Nanobody substitutions against a VbhA domain protein

The surface this nanobody covers is a helical face of an antitoxin VbhA domain-containing protein from Micrococcaceae. Leucine, valine and alanine side chains form a nonpolar patch there, with amide and charged groups among and around them.

Target sequence: MEATEHESTLEHALDVARANAKQARLLVDHARARLASGEVTPERVAQLEELQRVADEDLQRVIREQ

Starting nanobody: EVQLLESGGGEVQPGGSLRLSCAASGFTYRISVISWYRQAPGKQREWVSVIVGFIITDYAESVKGRFTISRDNAKNTLYLQMSSLRAEDTAVYYCAKLILLARYIPGPPPDYWGQGTLVTVKP

Predicted complex (target, then binder):
């Protein structure tokens, strides 16, 4: 099915929230691995950790609405 | 559904400034990937700037230090503040949204696009 097809709001929202929580975790892990080398600043790691918390909050909210 | 509406384009002299707006609606996630792209006549559309979850911003090297992406307090409107404009900045500017957070920023092509707003920097 094409990306523009209409989808069920609840199932689509859960898929999106799960994917975003997973991606935020990967971004944090990748950034922490590069912190010691100086490729990534502590400030950027903190930003990504906050993004992860927000993504987790979105996921928890969507799960409650199931 | 996601809807994006750009405004604020116009004519400006070299060295001038302009602020573009993107009114966004149709989504409730705090995690969002919203970008500015531009397309000059005869060229491919190119990425300009991104804001991720209203937390992380990034810019194409050609605009870094001159353009700033931001949001207002209502959080449904994003801005691109453009300063020190040059003739090569002349383009149609698009606001665009990617549904999923991507590992590569800028990553895959956005899922939703606005209709664009024209910025002309006079020679």
């Amino acid at each position: 099915m094409e990306a523009t097809e209409h989808e069920s709001t609840l199932e689509h929202a859960l898929d999106v929230a799960r994917a975003n929580a997973k991606q935020a975790r990967l971004l944090v892990d990748h950034a922490r691995a590069r912190l010691a080398s100086g490729e990534v600043t502590p400030e950027r790691v903190a930003q990504l950790e906050e993004l992860q918390r927000v993504a987790d909050e979105d996921l928890q909210r969507v799960i409650r609405e199931q | 559904e996601v809807q994006l509406l750009e405004s604020g384009g116009g004519e400006v002299q070299p060295g001038g400034s302009l602020r573009l707006s993107c009114a966004a609606s149709g989504f409730t996630y705090r995690i969002s990937v919203i970008s500015w792209y531009r397309q000059a006549p005869g060229k491919q559309r190119e990425w300009v700037s991104v804001i991720v979850g209203f937390i992380i911003t990034d810019y194409a090297e050609s605009v870094k230090g001159r353009f700033t992406i931001s949001r207002d307090n209502a959080k449904n409107t994003l801005y691109l503040q453009m300063s020190s404009l040059r003739a090569e900045d002349t383009a149609v500017y698009y606001c665009a949204k990617l549904i999923l957070l991507a590992r590569y920023i800028p990553g895959p092509p956005p899922d939703y696009w606005g209709q664009g707003t024209l910025v002309t920097v006079k020679p």

All structures and outcomes here are computed rather than measured, with each effect coming from a comparison of predicted interfaces. Numbering runs sequentially along each chain, not by an antibody scheme. Each design is built on and compared with the best so far, which I call the working design.

The first substitution is L to V at position 101 in CDR3. The leucine rests against target N20, Q23, A24 and L51 and has a backbone hydrogen bond to N20. With valine, the binder may well bind less avidly, the prediction suggests. No reliable pose emerges, but a shorter side chain probably cannot span that patch. L101 stays.

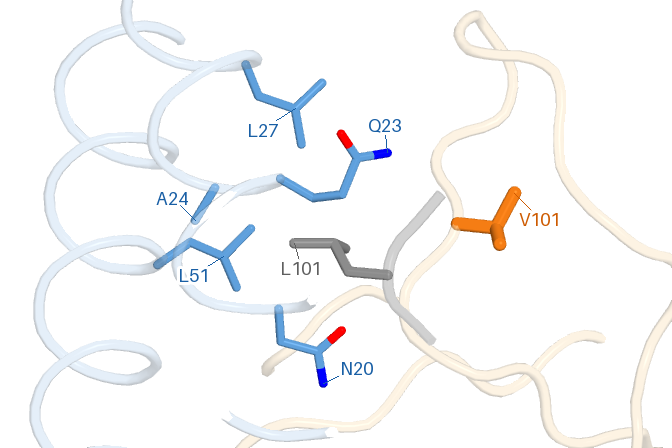
L to V at position 101, overlaid on the earlier pose, with the old side chain gray, the new one orange and target N20, Q23, A24, L27 and L51 blue. Throughout, dashed lines are the polar contacts of just the one model drawn; the description keeps to bonds found in a majority of the models.

Next is I to V at position 105, a CDR3 residue with no lasting target contact. The variant's predicted binding parallels the working design. Valine finds no partner either, which would explain the indifference, although binder R30 shifts its packing from target V54 to D58. The substitution is not kept.

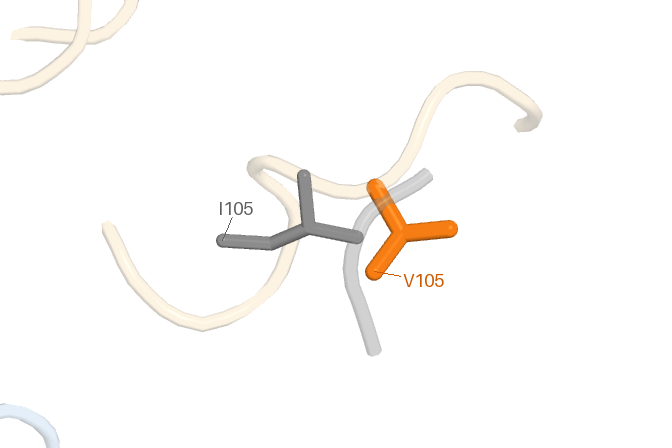
I to V at position 105, with no target residue near enough to show.

In CDR1, R to D at position 30 comes with I to V at position 31. R30 touches target V54 and forms a salt bridge with E57, I31 sits among target N20, L51, V54 and A55, and both make backbone hydrogen bonds to target D58. Introducing the pair is predicted to lower binding. The pose is uncertain, though an aspartate facing two acidic residues is a plausible liability.

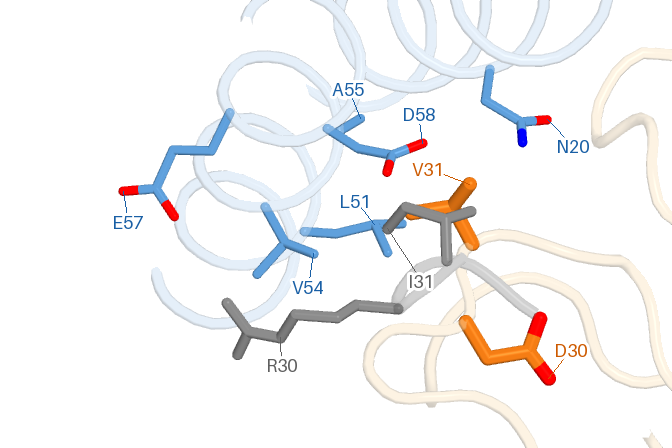
R to D at position 30 and I to V at position 31, with target N20, L51, V54, A55, E57 and D58.

Another design combines R to N at position 30 with I to N at position 55. It replaces the partner of target E57 and a CDR2 side chain lying across target Q47, E50 and L51. The computed consequence is that binding worsens. With no dependable pose, I can only suspect the lost charge, the lost nonpolar surface or both.

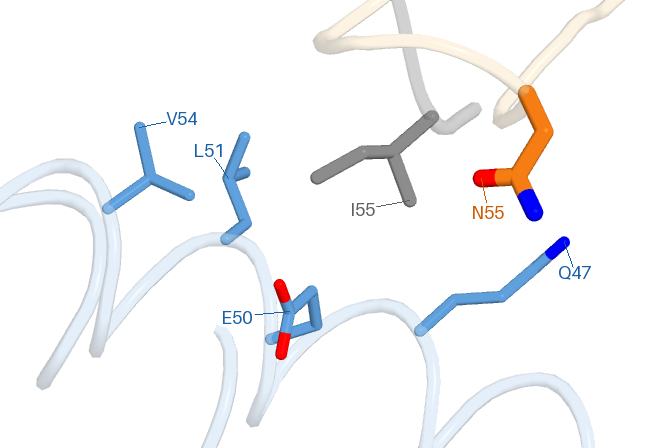
I to N at position 55, overlaid on the earlier pose, with target Q47, E50, L51 and V54.

V to Y at position 52 is paired with I to H at position 99. The CDR2 valine touches target L51, and the CDR3 isoleucine touches target V16. Benchmarked against the working design, the variant ranks far lower for predicted binding. It cannot be placed with confidence. Rings may fit poorly where compact aliphatic groups meet, but either substitution could be responsible.

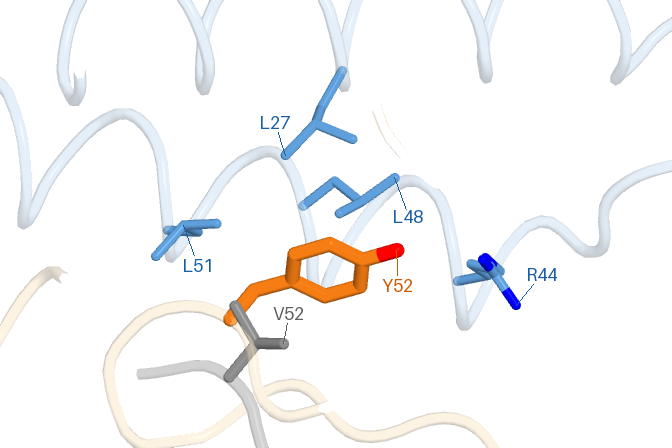
V to Y at position 52, with target L27, R44, L48 and L51.

Now take D to E at position 58 of the binder, a CDR2 aspartate that makes no consistent contact. With glutamate, the binder is predicted to bind far more avidly. E58 forms a salt bridge with target R44, presumably because the extra methylene brings the same charge within reach. Elsewhere, binder R30 gains packing against target D58, and binder I99 gains a backbone hydrogen bond to target N20. This becomes the working design.

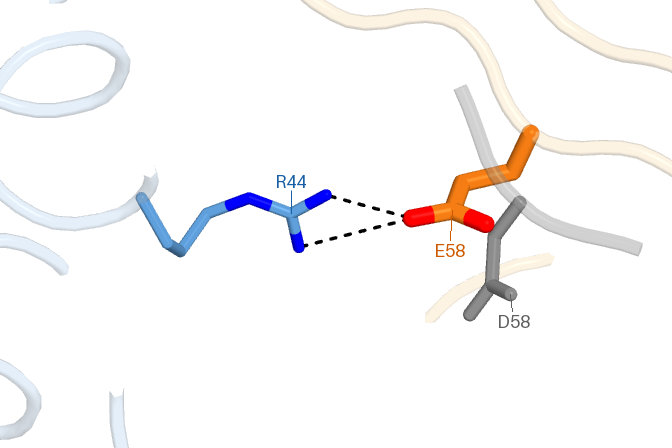
D to E at binder position 58, with target R44.

Also in CDR2, V to I at position 52 accompanies G to S at position 53. V52 leans on target L51, which G53 only grazes. In modelled binding, the variant outperforms the working design. The new residues meet L51 much as the old ones do, while binder I55 gains a backbone hydrogen bond to target Q47. Fuller packing from isoleucine or a less flexible loop from serine could explain it. Both are carried forward.

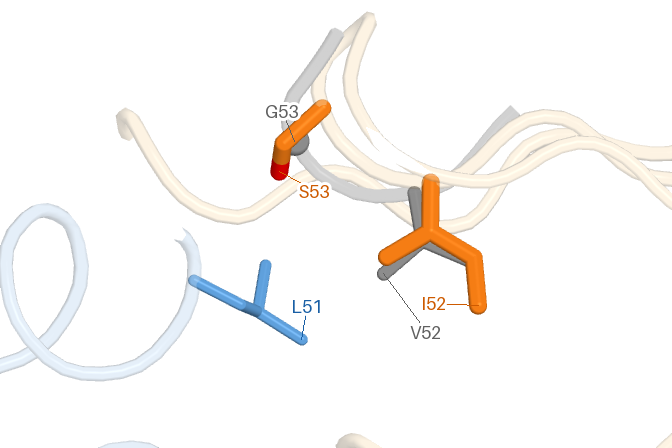
V to I at position 52 and G to S at position 53, with target L51.

The next design has T to Q at position 57 and R to M at position 103. T57 in CDR2 brushes target R44, and R103 in CDR3 brushes target Q23 and L27. Introducing both is expected to leave binding about where it is. Q57 has no stable contact, M103 lies against target L26, L27 and H30, and binder L101 adds a backbone hydrogen bond to target Q23. The added contacts bring no evident net benefit, and neither substitution is kept.

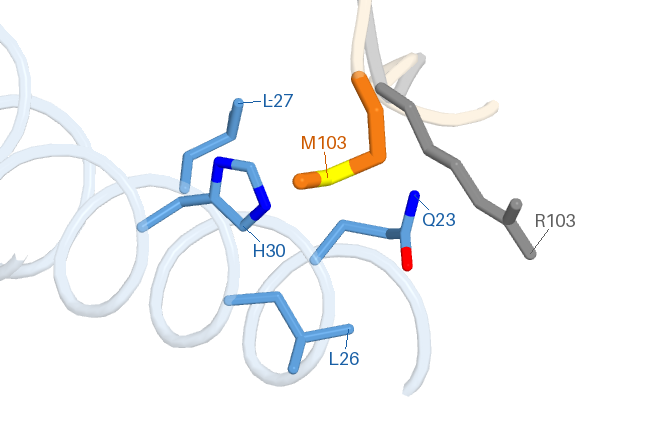
R to M at position 103, with target Q23, L26, L27 and H30.

I to V at position 31 returns, now with I to L at position 55. Both isoleucines include target L51 among their partners. Here the predicted result is that binding worsens. V31 keeps target N20, V54 and A55 but loses L51, while L55 keeps its backbone bond to target Q47 but stops packing against it. Exact shape seems to matter at one or both sites.

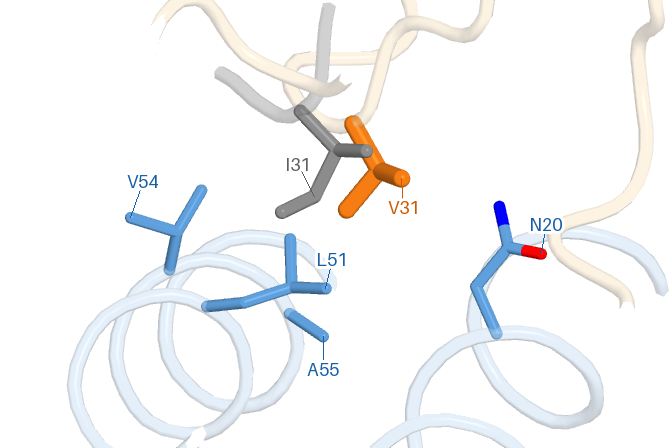
I to V at position 31, with target N20, L51, V54 and A55.

Y to L at position 29 is combined with L to G at position 101. Y29 in CDR1 covers target A13 and V16, and L101 spans target N20, Q23, A24 and L51. Set against the working design, this variant ranks far lower for computed binding. There is no trustworthy pose to inspect. Removing the side chain at 101 probably hurts, as shortening it does, but the share due to position 29 is unknown.

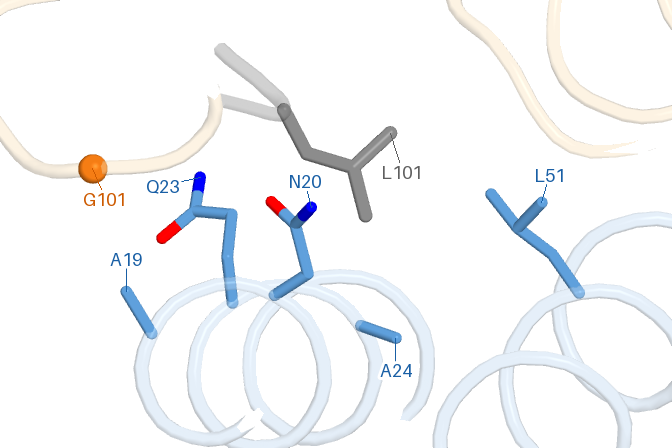
L to G at position 101, overlaid on the earlier pose, with target A19, N20, Q23, A24 and L51.

I to Y at position 99 changes a residue that touches target V16 and has a backbone hydrogen bond to N20. With tyrosine, the binder is expected to bind much less avidly. Y99 still meets V16, but the hydrogen bond is gone. Binder R30 also leaves the like charge of target R61, which evidently does not compensate. The bulky ring may push the CDR3 backbone out of place.

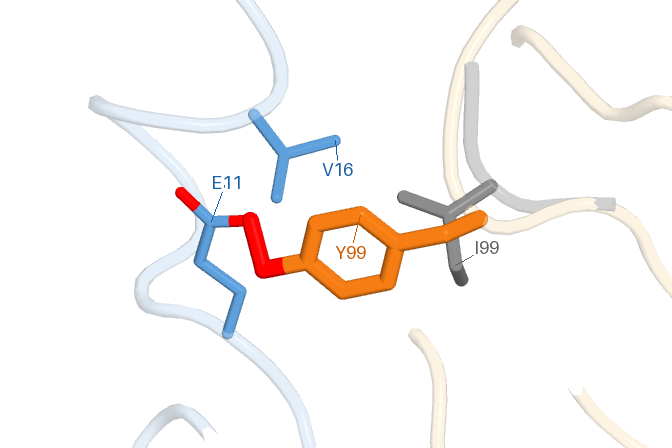
I to Y at position 99, with the earlier binder overlaid on the new pose, beside target E11 and V16.

R to K at position 30 comes with L to T at position 100. R30 currently packs against target D58, bonds to it through the backbone and lies near target R61, while L100 in CDR3 touches target V16. The variant's predicted binding matches the working design. K30 keeps only the D58 packing, T100 meets target V16 and A19, and binder I99 loses its bond to target N20. Relief from charge repulsion may offset the lost bonds. The working design is unchanged.

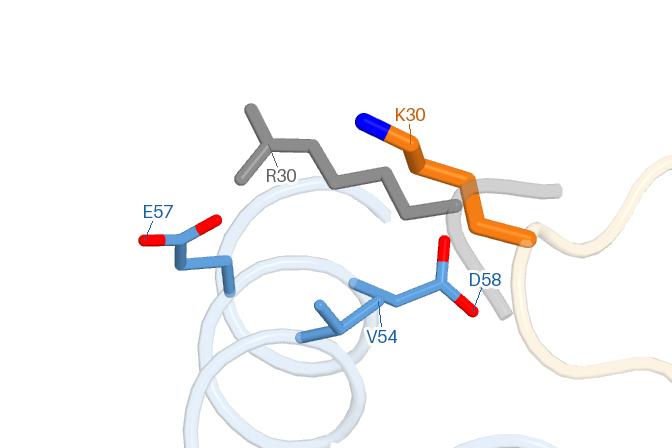
R to K at position 30, with target V54, E57 and D58.

Within CDR1, Y to N at position 29 joins I to F at position 31. The old residues cover target A13 and V16, and target N20, L51, V54 and A55, respectively. Introducing the two is predicted to lower binding sharply. N29 only skims target D58 and R61, and F31 trades V54 for D58. Binder R30 loses its packing on target D58, binder I55 loses its bond to target Q47, and binder L101 shifts its packing from target N20 to L27. Changes in all three loops suggest that the whole binder sits differently.

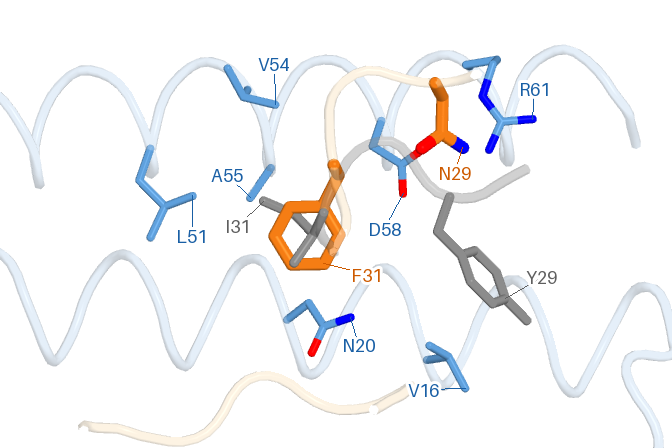
Y to N at position 29 and I to F at position 31, with target V16, N20, L51, V54, A55, D58 and R61.

Then comes I to V at position 55 with R to L at position 103. I55 lies over target Q47, E50 and L51, while R103 hardly reaches target Q23 and L27. The modelled effect is that binding worsens. V55 loses L51, although L103 settles against target Q23, L26 and L27 and binder L101 gains a backbone bond to Q23. My reading is that covering L51 is worth more than these additions.

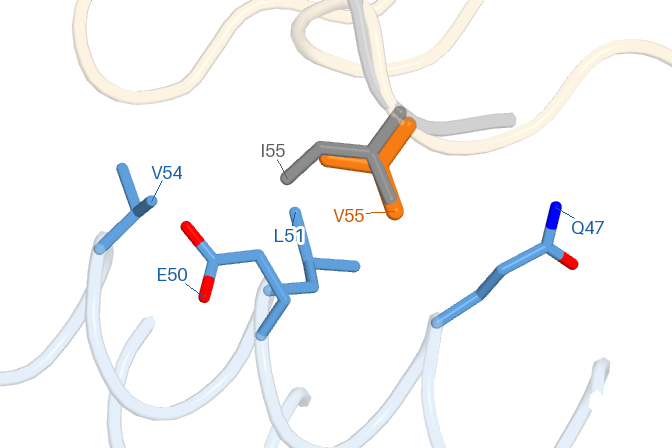
I to V at position 55, with target Q47, E50, L51 and V54.

I to L at position 55 is next paired with I to L at position 56. These CDR2 neighbors share target Q47, with I55 also on E50 and L51 and I56 on L48. Compared with the working design, the variant ranks far lower for predicted binding. L55 again loses its Q47 packing, L56 adds target R44, and binder I99 loses its bond to target N20. These modest changes do not fully explain so large a drop, though beta branching may help hold the loop's shape.

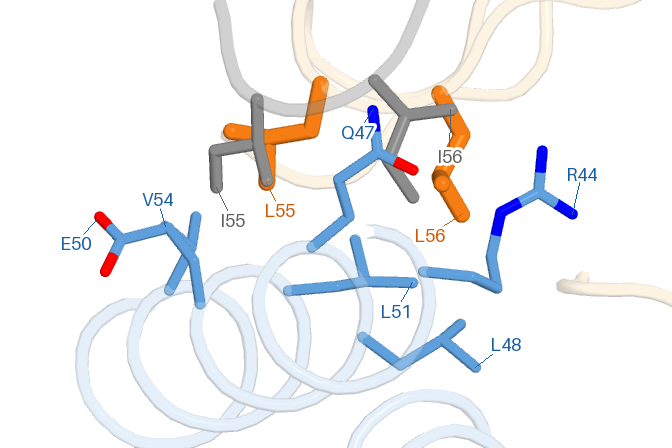
I to L at positions 55 and 56, with target R44, Q47, L48, E50, L51 and V54.

Y to I at position 29 comes with A to L at position 102. Y29 rests on target A13 and V16, and A102 in CDR3 has a backbone hydrogen bond to target Q23. With both, the binder may well bind far less avidly, according to the prediction. No convincing pose is found. Loss of the aromatic ring and crowding at 102 are both possible causes.

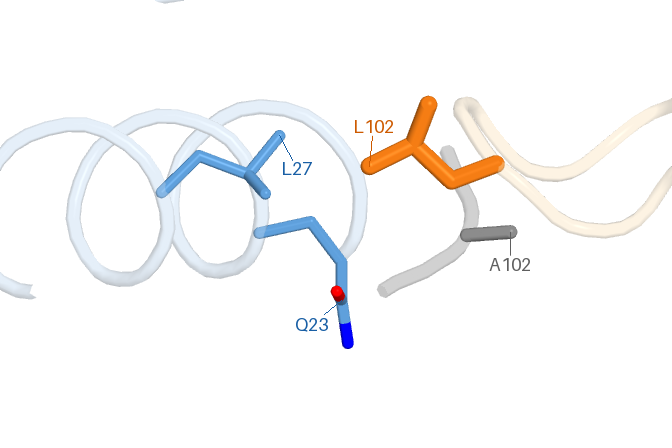
A to L at position 102, with target Q23 and L27.

Another design makes I to D at position 34 and R to A at position 103. I34 in CDR1 has no regular target partner, and R103 lightly touches target Q23 and L27. In predicted binding, the variant underperforms the working design. The contacts are essentially unchanged and do not explain this. A charge at 34 might disturb the nanobody's own packing beneath the loops.

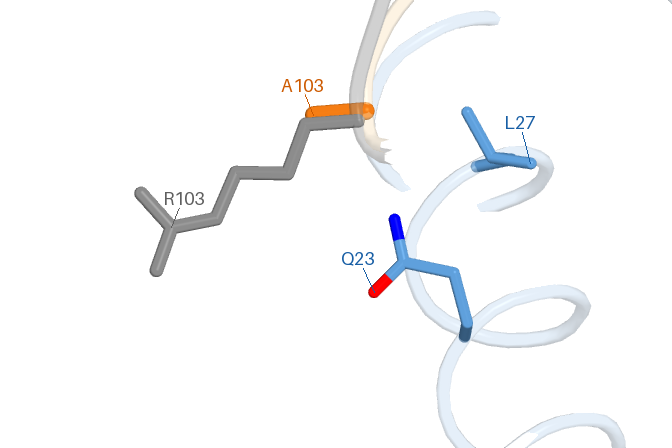
R to A at position 103, with target Q23 and L27.

I to L at position 34 is combined with I to L at position 99. I34 stays off the target, while I99 has its contact with target V16 and its backbone bond to N20. Introducing the leucines is predicted to raise binding. Their own contacts are unchanged, but CDR1 adjusts. Y29 gains a hydrogen bond to the backbone of target A13 and packing on target D58, and I31 regains its backbone bond to that aspartate. Binder R30 gives up its D58 packing and moves clear of target R61. Either leucine might help seat the loop, and both enter the working design.

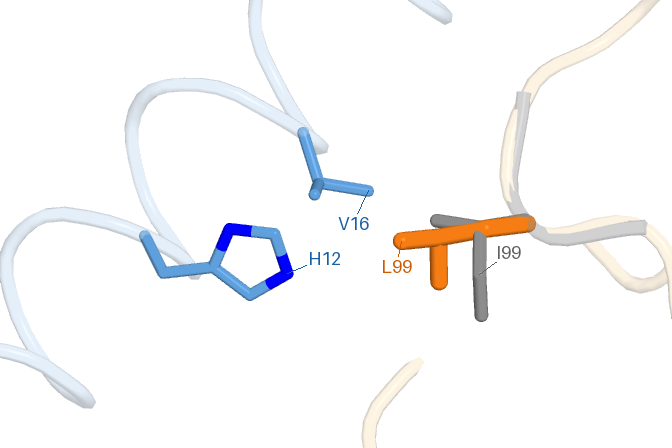
I to L at position 99, with target H12 and V16.

Y to W at position 104 alters a CDR3 residue with no persistent target contact. The computed consequence is that binding worsens. Tryptophan makes no steady contact either, but binder L99 loses its backbone bond to target N20, suggesting an indirect effect on loop shape. Y104 stays.

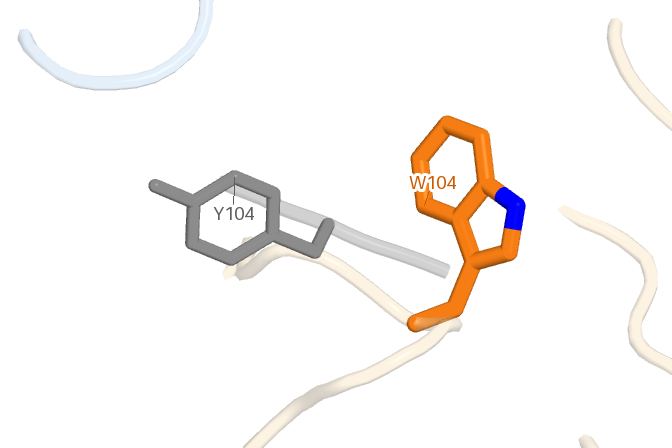
Y to W at position 104, with the earlier binder overlaid on the new pose and no target residue near enough to show.

The best design overall carries I to L at position 34, V to I at position 52, G to S at position 53, D to E at position 58 and I to L at position 99. Its predicted binding is far better than that of the start, and its interface is modelled with confidence.

Final sequence: EVQLLESGGGEVQPGGSLRLSCAASGFTYRISVLSWYRQAPGKQREWVSVIISFIITEYAESVKGRFTISRDNAKNTLYLQMSSLRAEDTAVYYCAKLLLLARYIPGPPPDYWGQGTLVTVKP

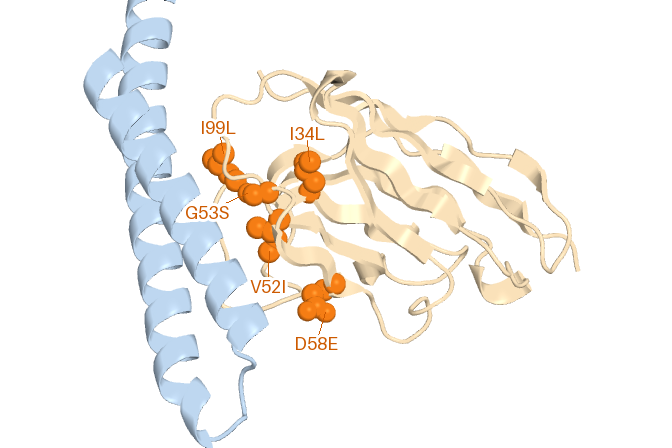
The final complex, with the target pale blue, the binder pale orange and the side chains that differ from the start as orange spheres.

For this target, the predictions favor closely fitted aliphatic side chains around its L51 and N20: isoleucine at binder positions 31, 52, 55 and 56, and leucine at 101. They also favor binder Y29 and L99 over target V16, with backbone hydrogen bonds to target N20, Q47 and D58. The clearest single gain is glutamate at binder position 58, long enough to reach target R44. A positive residue appears to suit binder position 30, near target E57 and D58, while binder L34 and S53 are supported only as members of pairs.

The predictions argue against shortening binder L101, or putting tyrosine at 99 or tryptophan at 104. Less directly, since the evidence comes from paired substitutions, they discourage replacing binder Y29, I31 or I55, placing an acid at 30 or 34, and adding a ring at 52 or bulk at 102. Extra nonpolar contact from position 103 brings no net predicted gain in the designs that have it, so the fit of the central patch and the shape of the loops come first.